# A nanobody against a Streptomyces cupredoxin-like protein

The target is an EfeO-type cupredoxin-like domain-containing protein from Streptomyces, possibly a single domain of it. The site is a cluster of loops mixing nonpolar and charged side chains.

Target sequence: MAPATPGAPVASNGVAIAGFAFSPSTLTVSKGTTVTWVNEDRAPHTVTGAGGLNSPVLRGGDSYSFTFHSAGTFSYGCDIHSFMHGTVVVK

Starting nanobody: EVQLVESGGGVVQPGGSLRLSCAASGFTFDDYIMYWYRQAAGIERELIASILDDGSAWYVDSVKGRFTISRDNSENTMYLQMNSLRAEDTGLYYCARDDFLGGNRGDYKEYWGQGTLVTVSS

The predicted pose of the binder on its target:
């Protein structure tokens, strides 16, 4: 099986929460970038994880923004739906 | 017809316990993520617990360690065991269905009747 193709750098600084998943699952940004999550599901979700990611419960249509000031790899997920995972890579 | 019927509420002293039930019909219960919400007077409805189709549970911090969500898929019923009740737990308790299998593709509806009232009297 061929390895997965690495993702191109994302021009948009957005992550959609749809179908109980974060899209893209890995987002690469530069330092100082503000990333915005938008919950496109009707179900509630959170964005919780490393680097201080700690959203309130996001109802359908709600958004959450966070500015990454330090380089690193920041894993996160949804506290409500523990199978959901995402990563922000800050260079 | 999707129906969710809450029951088991009542008046209880602080430190007491209650067990709420949510009887489901009109859909394949096993396939869905289910929620408990509560609503105190004058406040927006608060999500307090969820249970995945595989039984994995999540709780808001204010009820962690005191409340236990569970489901019996053979009886199409979800439960909320509430222990160590406090005055701030007073409110109407509603169950809701999540459309996990379809994500935003399905019908996430707030199917609840009148709710079941929990009163924790000081």
């Amino acid at each position: 099986m061929a390895p997965a193709t690495p993702g191109a750098p994302v021009a948009s600084n957005g992550v959609a929460i749809a179908g109980f998943a974060f899209s893209p699952s890995t987002l690469t940004v530069s330092k100082g970038t503000t990333v915005t999550w938008v919950n496109e599901d009707r179900a509630p979700h959170t964005v919780t994880g490393a680097g201080g990611l700690n959203s309130p419960v996001l109802r359908g249509g709600d958004s959450y923004s966070f500015t990454f000031h330090s380089a690193g790899t920041f894993s996160y997920g949804c506290d409500i739906h523990s199978f959901m995972h995402g990563t922000v890579v800050v260079k | 017809e999707v129906q969710l019927v809450e029951s088991g509420g009542g008046v209880v002293q602080p430190g007491g316990s209650l067990r709420l039930s949510c009887a489901a019909s009109g859909f394949t219960f096993d396939d869905y993520i289910m929620y408990w919400y509560r609503q105190a007077a004058g406040i927006e409805r608060e999500l307090i617990a969820s249970i995945l189709d595989d039984g994995s549970a999540w709780y808001v911090d204010s009820v962690k360690g005191r409340f236990t969500i569970s489901r019996d898929n053979s009886e199409n019923t979800m439960y909320l065991q509430m222990n160590s009740l406090r005055a701030e737990d007073t409110g109407l308790y509603y169950c809701a269905r999540d459309d996990f299998l379809g994500g935003n593709r399905g019908d996430y509806k707030e199917y609840w009747g009148q709710g079941t009232l929990v009163t924790v009297s000081s």

All structures and binding effects here, however plausible, are computed rather than measured. Numbering is sequential along each chain and follows no antibody scheme.

Initially, binder Y35 and L47 lie against target P44, and Y35 hydrogen-bonds to target H81. Binder W58 covers target D79 and I80, the CDR3 loop reaches target F20, R42 and F83, and framework E44 forms a salt bridge with target R59. Each design is made from the template, the best design so far.

## 1. L52Y and D98I

Against the target, the L52Y/D98I variant is predicted to perform worse than the template. Binder L52 in CDR2 skims target I80 through F83, while D98 in CDR3 rests on target F20. The edits add bulk and remove a charge, but the variant has no reliable pose to show which matters. Neither is kept.

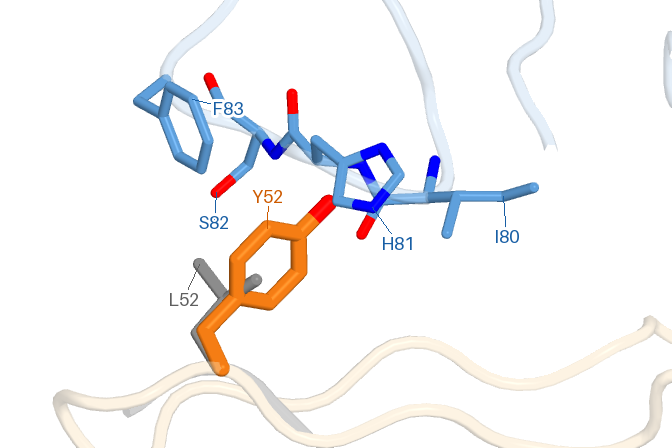
L52Y laid onto the template's pose near target I80, H81, S82 and F83, with the old side chain gray, the new orange and target residues blue. These views use one predicted model apiece and draw its polar contacts as dashes; the text goes by what most predictions agree on, which may be fewer bonds.

## 2. Y108E and K109Q

Once Y108E and K109Q are made, the modelled interaction is strengthened. In CDR3, Y108 lies against target R42, whereas E108 forms a backbone hydrogen bond to it. Binder K109 has no lasting contact, and Q109 brushes the same arginine. A more negative loop plausibly suits this positive residue, though the edits' contributions cannot be separated. This design becomes the template.

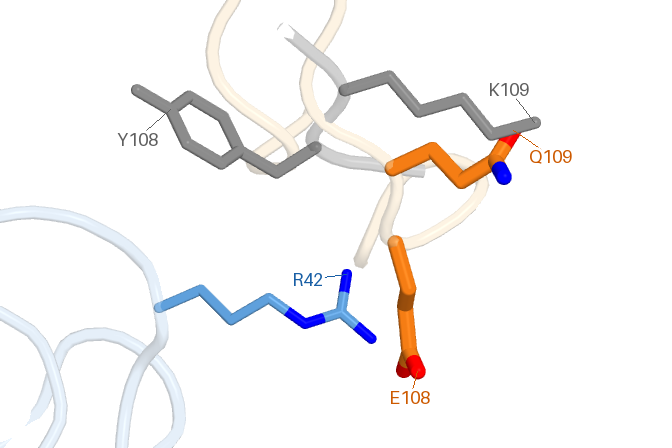
Y108E and K109Q beside target R42, with the old binder laid onto the new pose.

## 3. Y35H and D98S

Within the binding region, Y35H and D98S are predicted to strongly disfavor binding. In the template, Y35 of CDR1 both contacts target P44 and hydrogen-bonds to H81, while binder D98 meets target F20 and A43. The shorter replacements may fall short of these partners, although their placement is uncertain. The template stands.

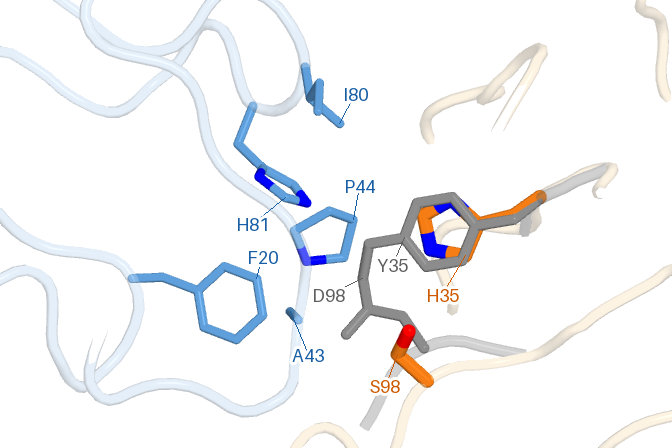
Y35H and D98S laid onto the template's pose near target F20, A43, P44 and H81.

## 4. W58P and F100Y

With W58P and F100Y, the binder likely ranks below the template in predicted binding. W58 in CDR2 spans target V57, D79 and I80, and F100 in CDR3 sits against target F20 and F83. Proline removes a broad ring and constrains the backbone, while tyrosine brings a hydroxyl to a nonpolar patch. Either could be costly, and both are dropped.

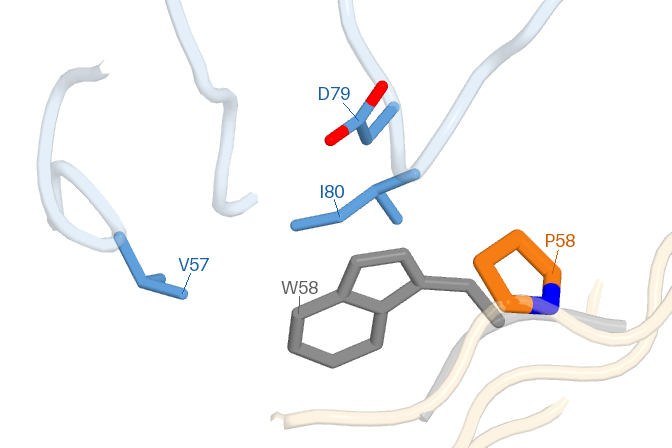
W58P laid onto the template's pose near target V57, D79 and I80.

## 5. I33W and S50I

Relative to the template, I33W with S50I is expected to bind far worse. I33 in CDR1 only grazes target H81 and F83, as S50 in CDR2 does target I80. Light contact need not mean spare room, and the larger side chains may crowd this target loop. No dependable pose emerges, and the template stays.

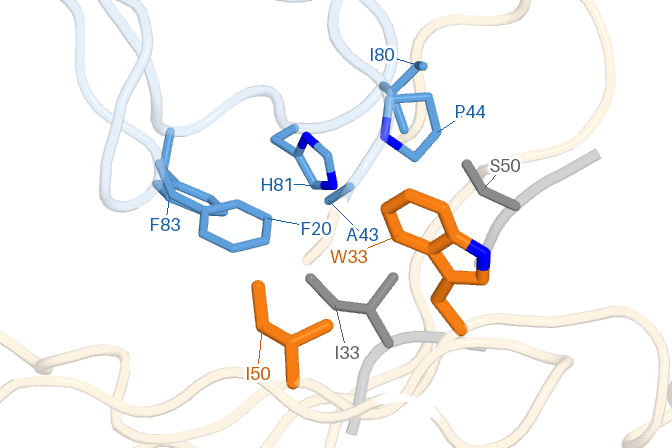
I33W and S50I near target F20, P44, I80, H81 and F83.

## 6. L52N, D98Y and G102T

The L52N/D98Y/G102T variant is predicted to perform better against the target than the template. Where binder D98 meets target F20 and A43, Y98 lies along R42, A43 and P44. Binder L52 rests against target H81, whereas N52 only brushes I80 and S82. CDR3 position 102 makes no lasting contact before or after.

Elsewhere, binder I33 settles against target F83 and binder E110 gains a salt bridge with target R42, although binder E108 nears the like charge of target D41. The tyrosine's broad face is a plausible source of the gain, but its effect is not isolated. All three edits are carried forward.

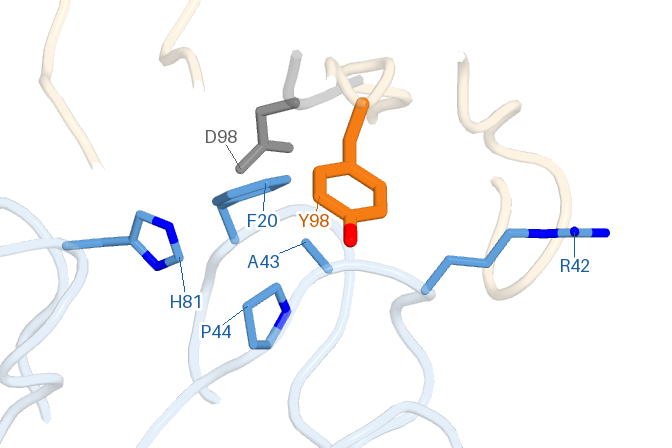
D98Y among target F20, R42, A43, P44 and H81.

## 7. I33L, N52L and W58L

Once I33L, N52L and W58L are made, the computed interaction is severely undermined. Binder I33 contacts target H81 and F83, and N52L restores the original leucine beside target I80 and S82. At binder position 58, leucine probably cannot match tryptophan's reach across target V57, D79 and I80, though the other edits may contribute. None is retained.

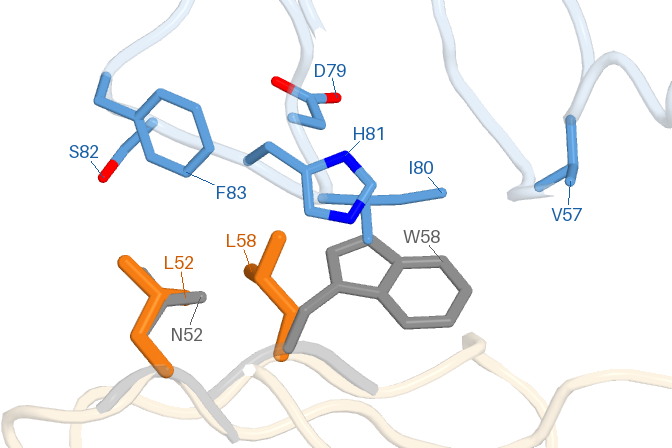
W58L and N52L laid onto the template's pose near target V57, D79, I80 and S82.

## 8. Y98D and E108Y

Together, Y98D and E108Y are predicted to strongly disfavor binding. Both restore starting residues. The first removes the ring lying along target R42, A43 and P44. The second replaces a glutamate that contacts target D41 and R42 and hydrogen-bonds with R42 through backbone atoms. Any relief of repulsion from D41 appears outweighed, and the template is unchanged.

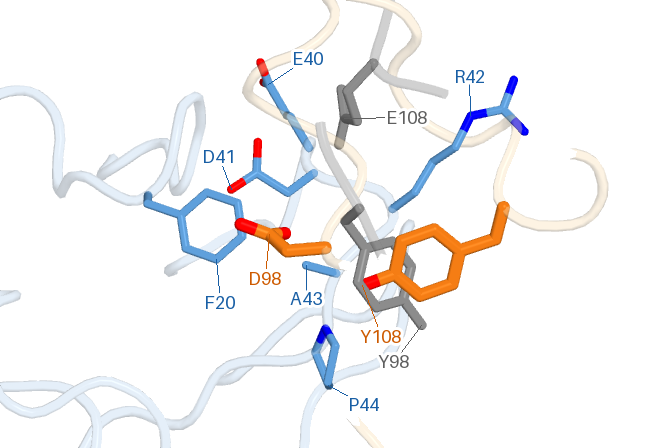
E108Y and Y98D laid onto the template's pose near target D41, R42, A43 and P44.

## 9. Y98I, R105L and E108Y

With Y98I, R105L and E108Y, the binder likely falls far below the template in modelled binding. R105 in CDR3 forms a salt bridge with target E40, which leucine cannot make. Binder Y98 and E108 both engage target R42, so the edits together may loosen the hold on this whole target loop. The variant cannot be placed reliably and is set aside.

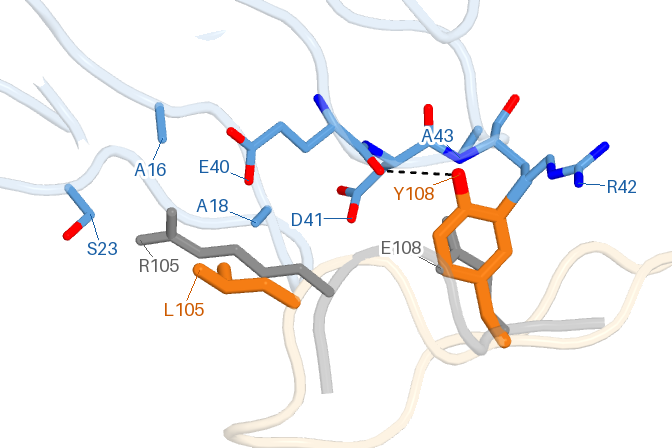
E108Y and R105L with target E40, D41, R42 and A43.

## 10. Y35H and D99Y

Relative to the template, Y35H with D99Y is expected to bind far worse. D99 in CDR3 makes only glancing contact with target F20, whereas binder Y35 engages target P44 and H81. A second large loss involving Y35H suggests that tyrosine's length and hydroxyl matter, although added bulk at binder position 99 could also hurt. Neither edit is kept.

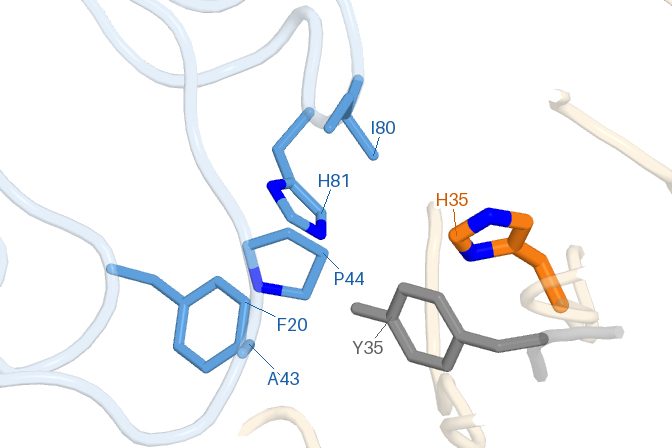
Y35H near target F20, A43, P44, I80 and H81.

## 11. W58K, Y98M and F100M

Against the target, the W58K/Y98M/F100M variant is predicted to perform far worse than the template. The replaced rings cover the target around I80, P44 and F20, respectively. Flexible lysine and methionine probably substitute poorly for flat, rigid surfaces, even with target D79 nearby as a possible partner for lysine. The template remains.

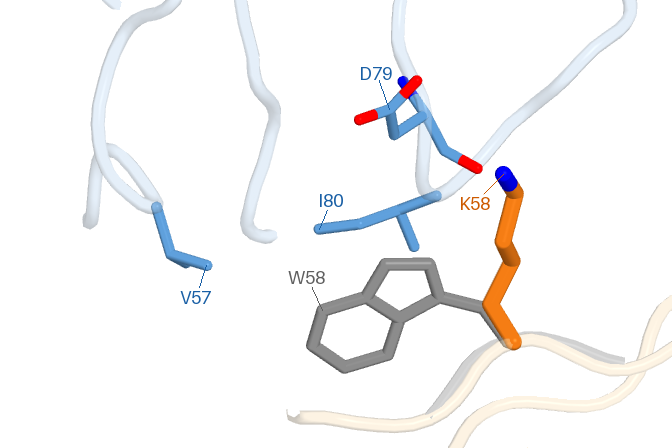
W58K laid onto the template's pose near target V57, D79 and I80.

## 12. Y98I and E108Y

Once Y98I and E108Y are made, the modelled interaction is greatly weakened. This repeats design 9 with binder R105 intact, so a large loss does not require R105L. Short, branched isoleucine may fail to span target R42 to P44, or tyrosine may disturb the binder backbone that hydrogen-bonds to target R42. Both edits are discarded.

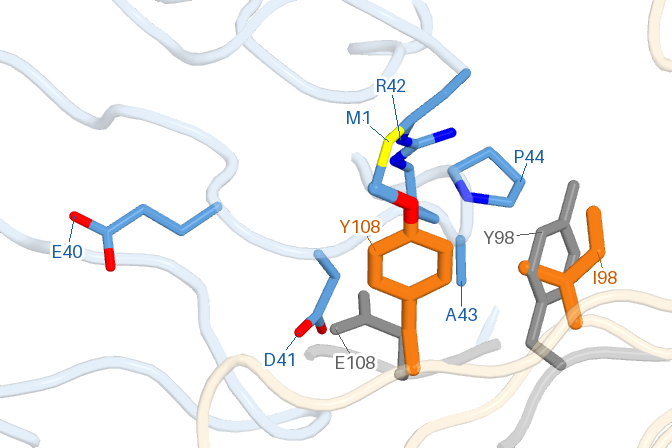
E108Y and Y98I near target E40, D41, R42, A43 and P44.

## 13. I33Y, S50L and F100L

Within the binding region, I33Y, S50L and F100L are predicted to weigh heavily against binding. As in design 5, larger side chains replace binder I33, beside target H81 and F83, and binder S50, beside target I80. Crowding is again plausible, but F100L also removes aromatic contact with target F20 and F83. The template stands.

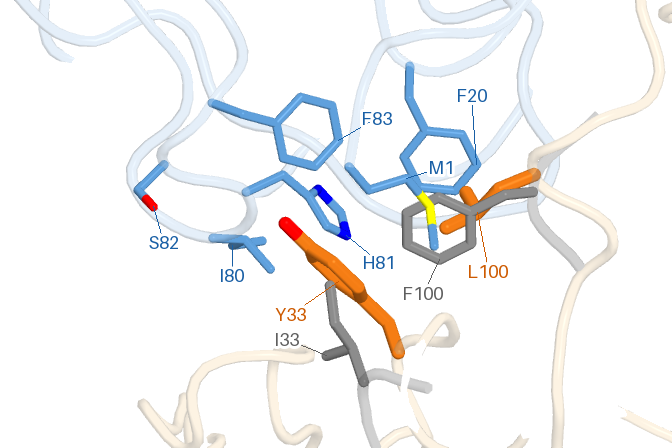
I33Y and F100L near target F20, I80, H81 and F83.

## 14. Y35H and L101V

With Y35H and L101V, the binder likely ranks far below the template in computed binding. L101 in CDR3 merely skims target G19, so losing binder Y35's contacts with target P44 and H81 seems the likelier cause. Y35H now accompanies a large loss with three different partner edits, though it is untested alone. Neither edit is adopted.

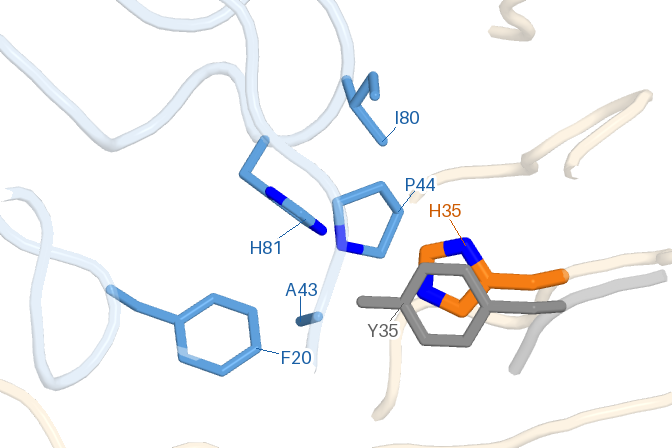
Y35H among target F20, A43, P44, I80 and H81.

## 15. I33S and R105S

Relative to the template, I33S with R105S is expected to bind better. Binder I33 rests against target H81 and F83, while S33 only grazes H81. Binder R105's salt bridge to target E40 disappears, and S105 has no lasting contact.

These local losses do not explain the gain, but the pose also shifts. Binder N52 now hydrogen-bonds to the backbone of target I80, and binder E108 leaves the like charge of target D41, giving up a backbone hydrogen bond to R42. The smaller side chains may permit a better overall fit. This design becomes the template.

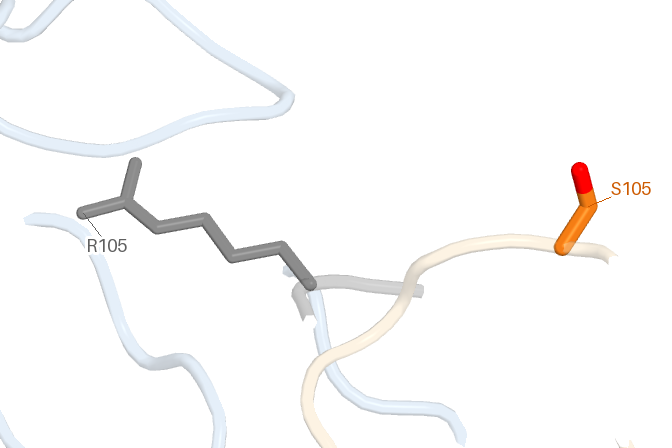
R105S, with the old binder laid onto the new pose and no target residue close enough to draw.

## 16. Y98D and Q109K

The Y98D/Q109K variant is predicted to perform far worse against the target than the template. Aspartate removes the ring covering target R42, A43 and P44, while lysine returns a positive charge where binder Q109 brushes target R42. Binder E108 is retained this time, which strengthens the case for Y98 without isolating it. Both edits are dropped.

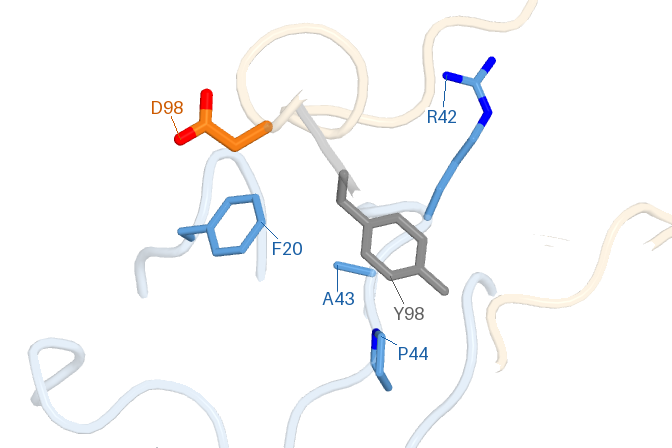
Y98D near target F20, R42, A43 and P44.

## The resulting nanobody

Design 15 is the best overall, carrying I33S, L52N, D98Y, G102T, R105S, Y108E and K109Q. Its predicted binding is far better than the starting nanobody's, and its interface is modelled with moderate confidence.

Final sequence: EVQLVESGGGVVQPGGSLRLSCAASGFTFDDYSMYWYRQAAGIERELIASINDDGSAWYVDSVKGRFTISRDNSENTMYLQMNSLRAEDTGLYYCARYDFLTGNSGDEQEYWGQGTLVTVSS

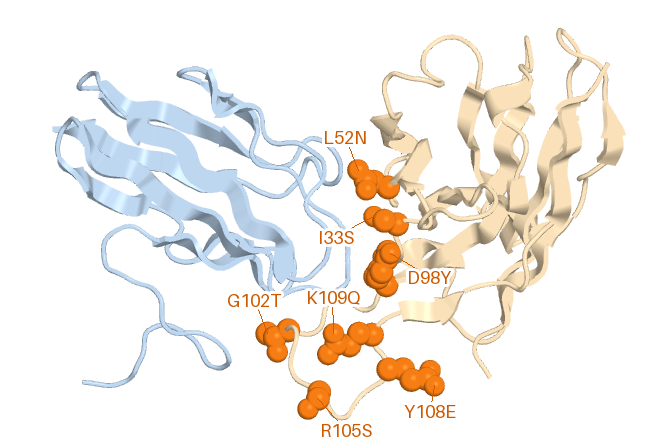
The final complex, with the target pale blue, the binder pale orange and side chains that differ from the start as orange spheres.

## What this target wants from a binder

The predictions favor an aromatic binding surface: Y35 against target P44 and hydrogen-bonded to H81, W58 across target V57, D79 and I80, Y98 along target R42 to P44, and F100 against target F20. Binder L47 adds nonpolar contact with target P44 and I80.

Around this core, they favor binder glutamates E44 and E110 opposite target R59 and R42, respectively, and binder N52 hydrogen-bonded to the backbone of target I80. Serines at binder positions 33 and 105 are favored as a pair, as are E108 and Q109.

The predictions argue against histidine at binder position 35, added bulk at 33 and 50 together, and nonaromatic replacements at 58, 98 or 100. Each of these cautions is inferred from edits made in combination.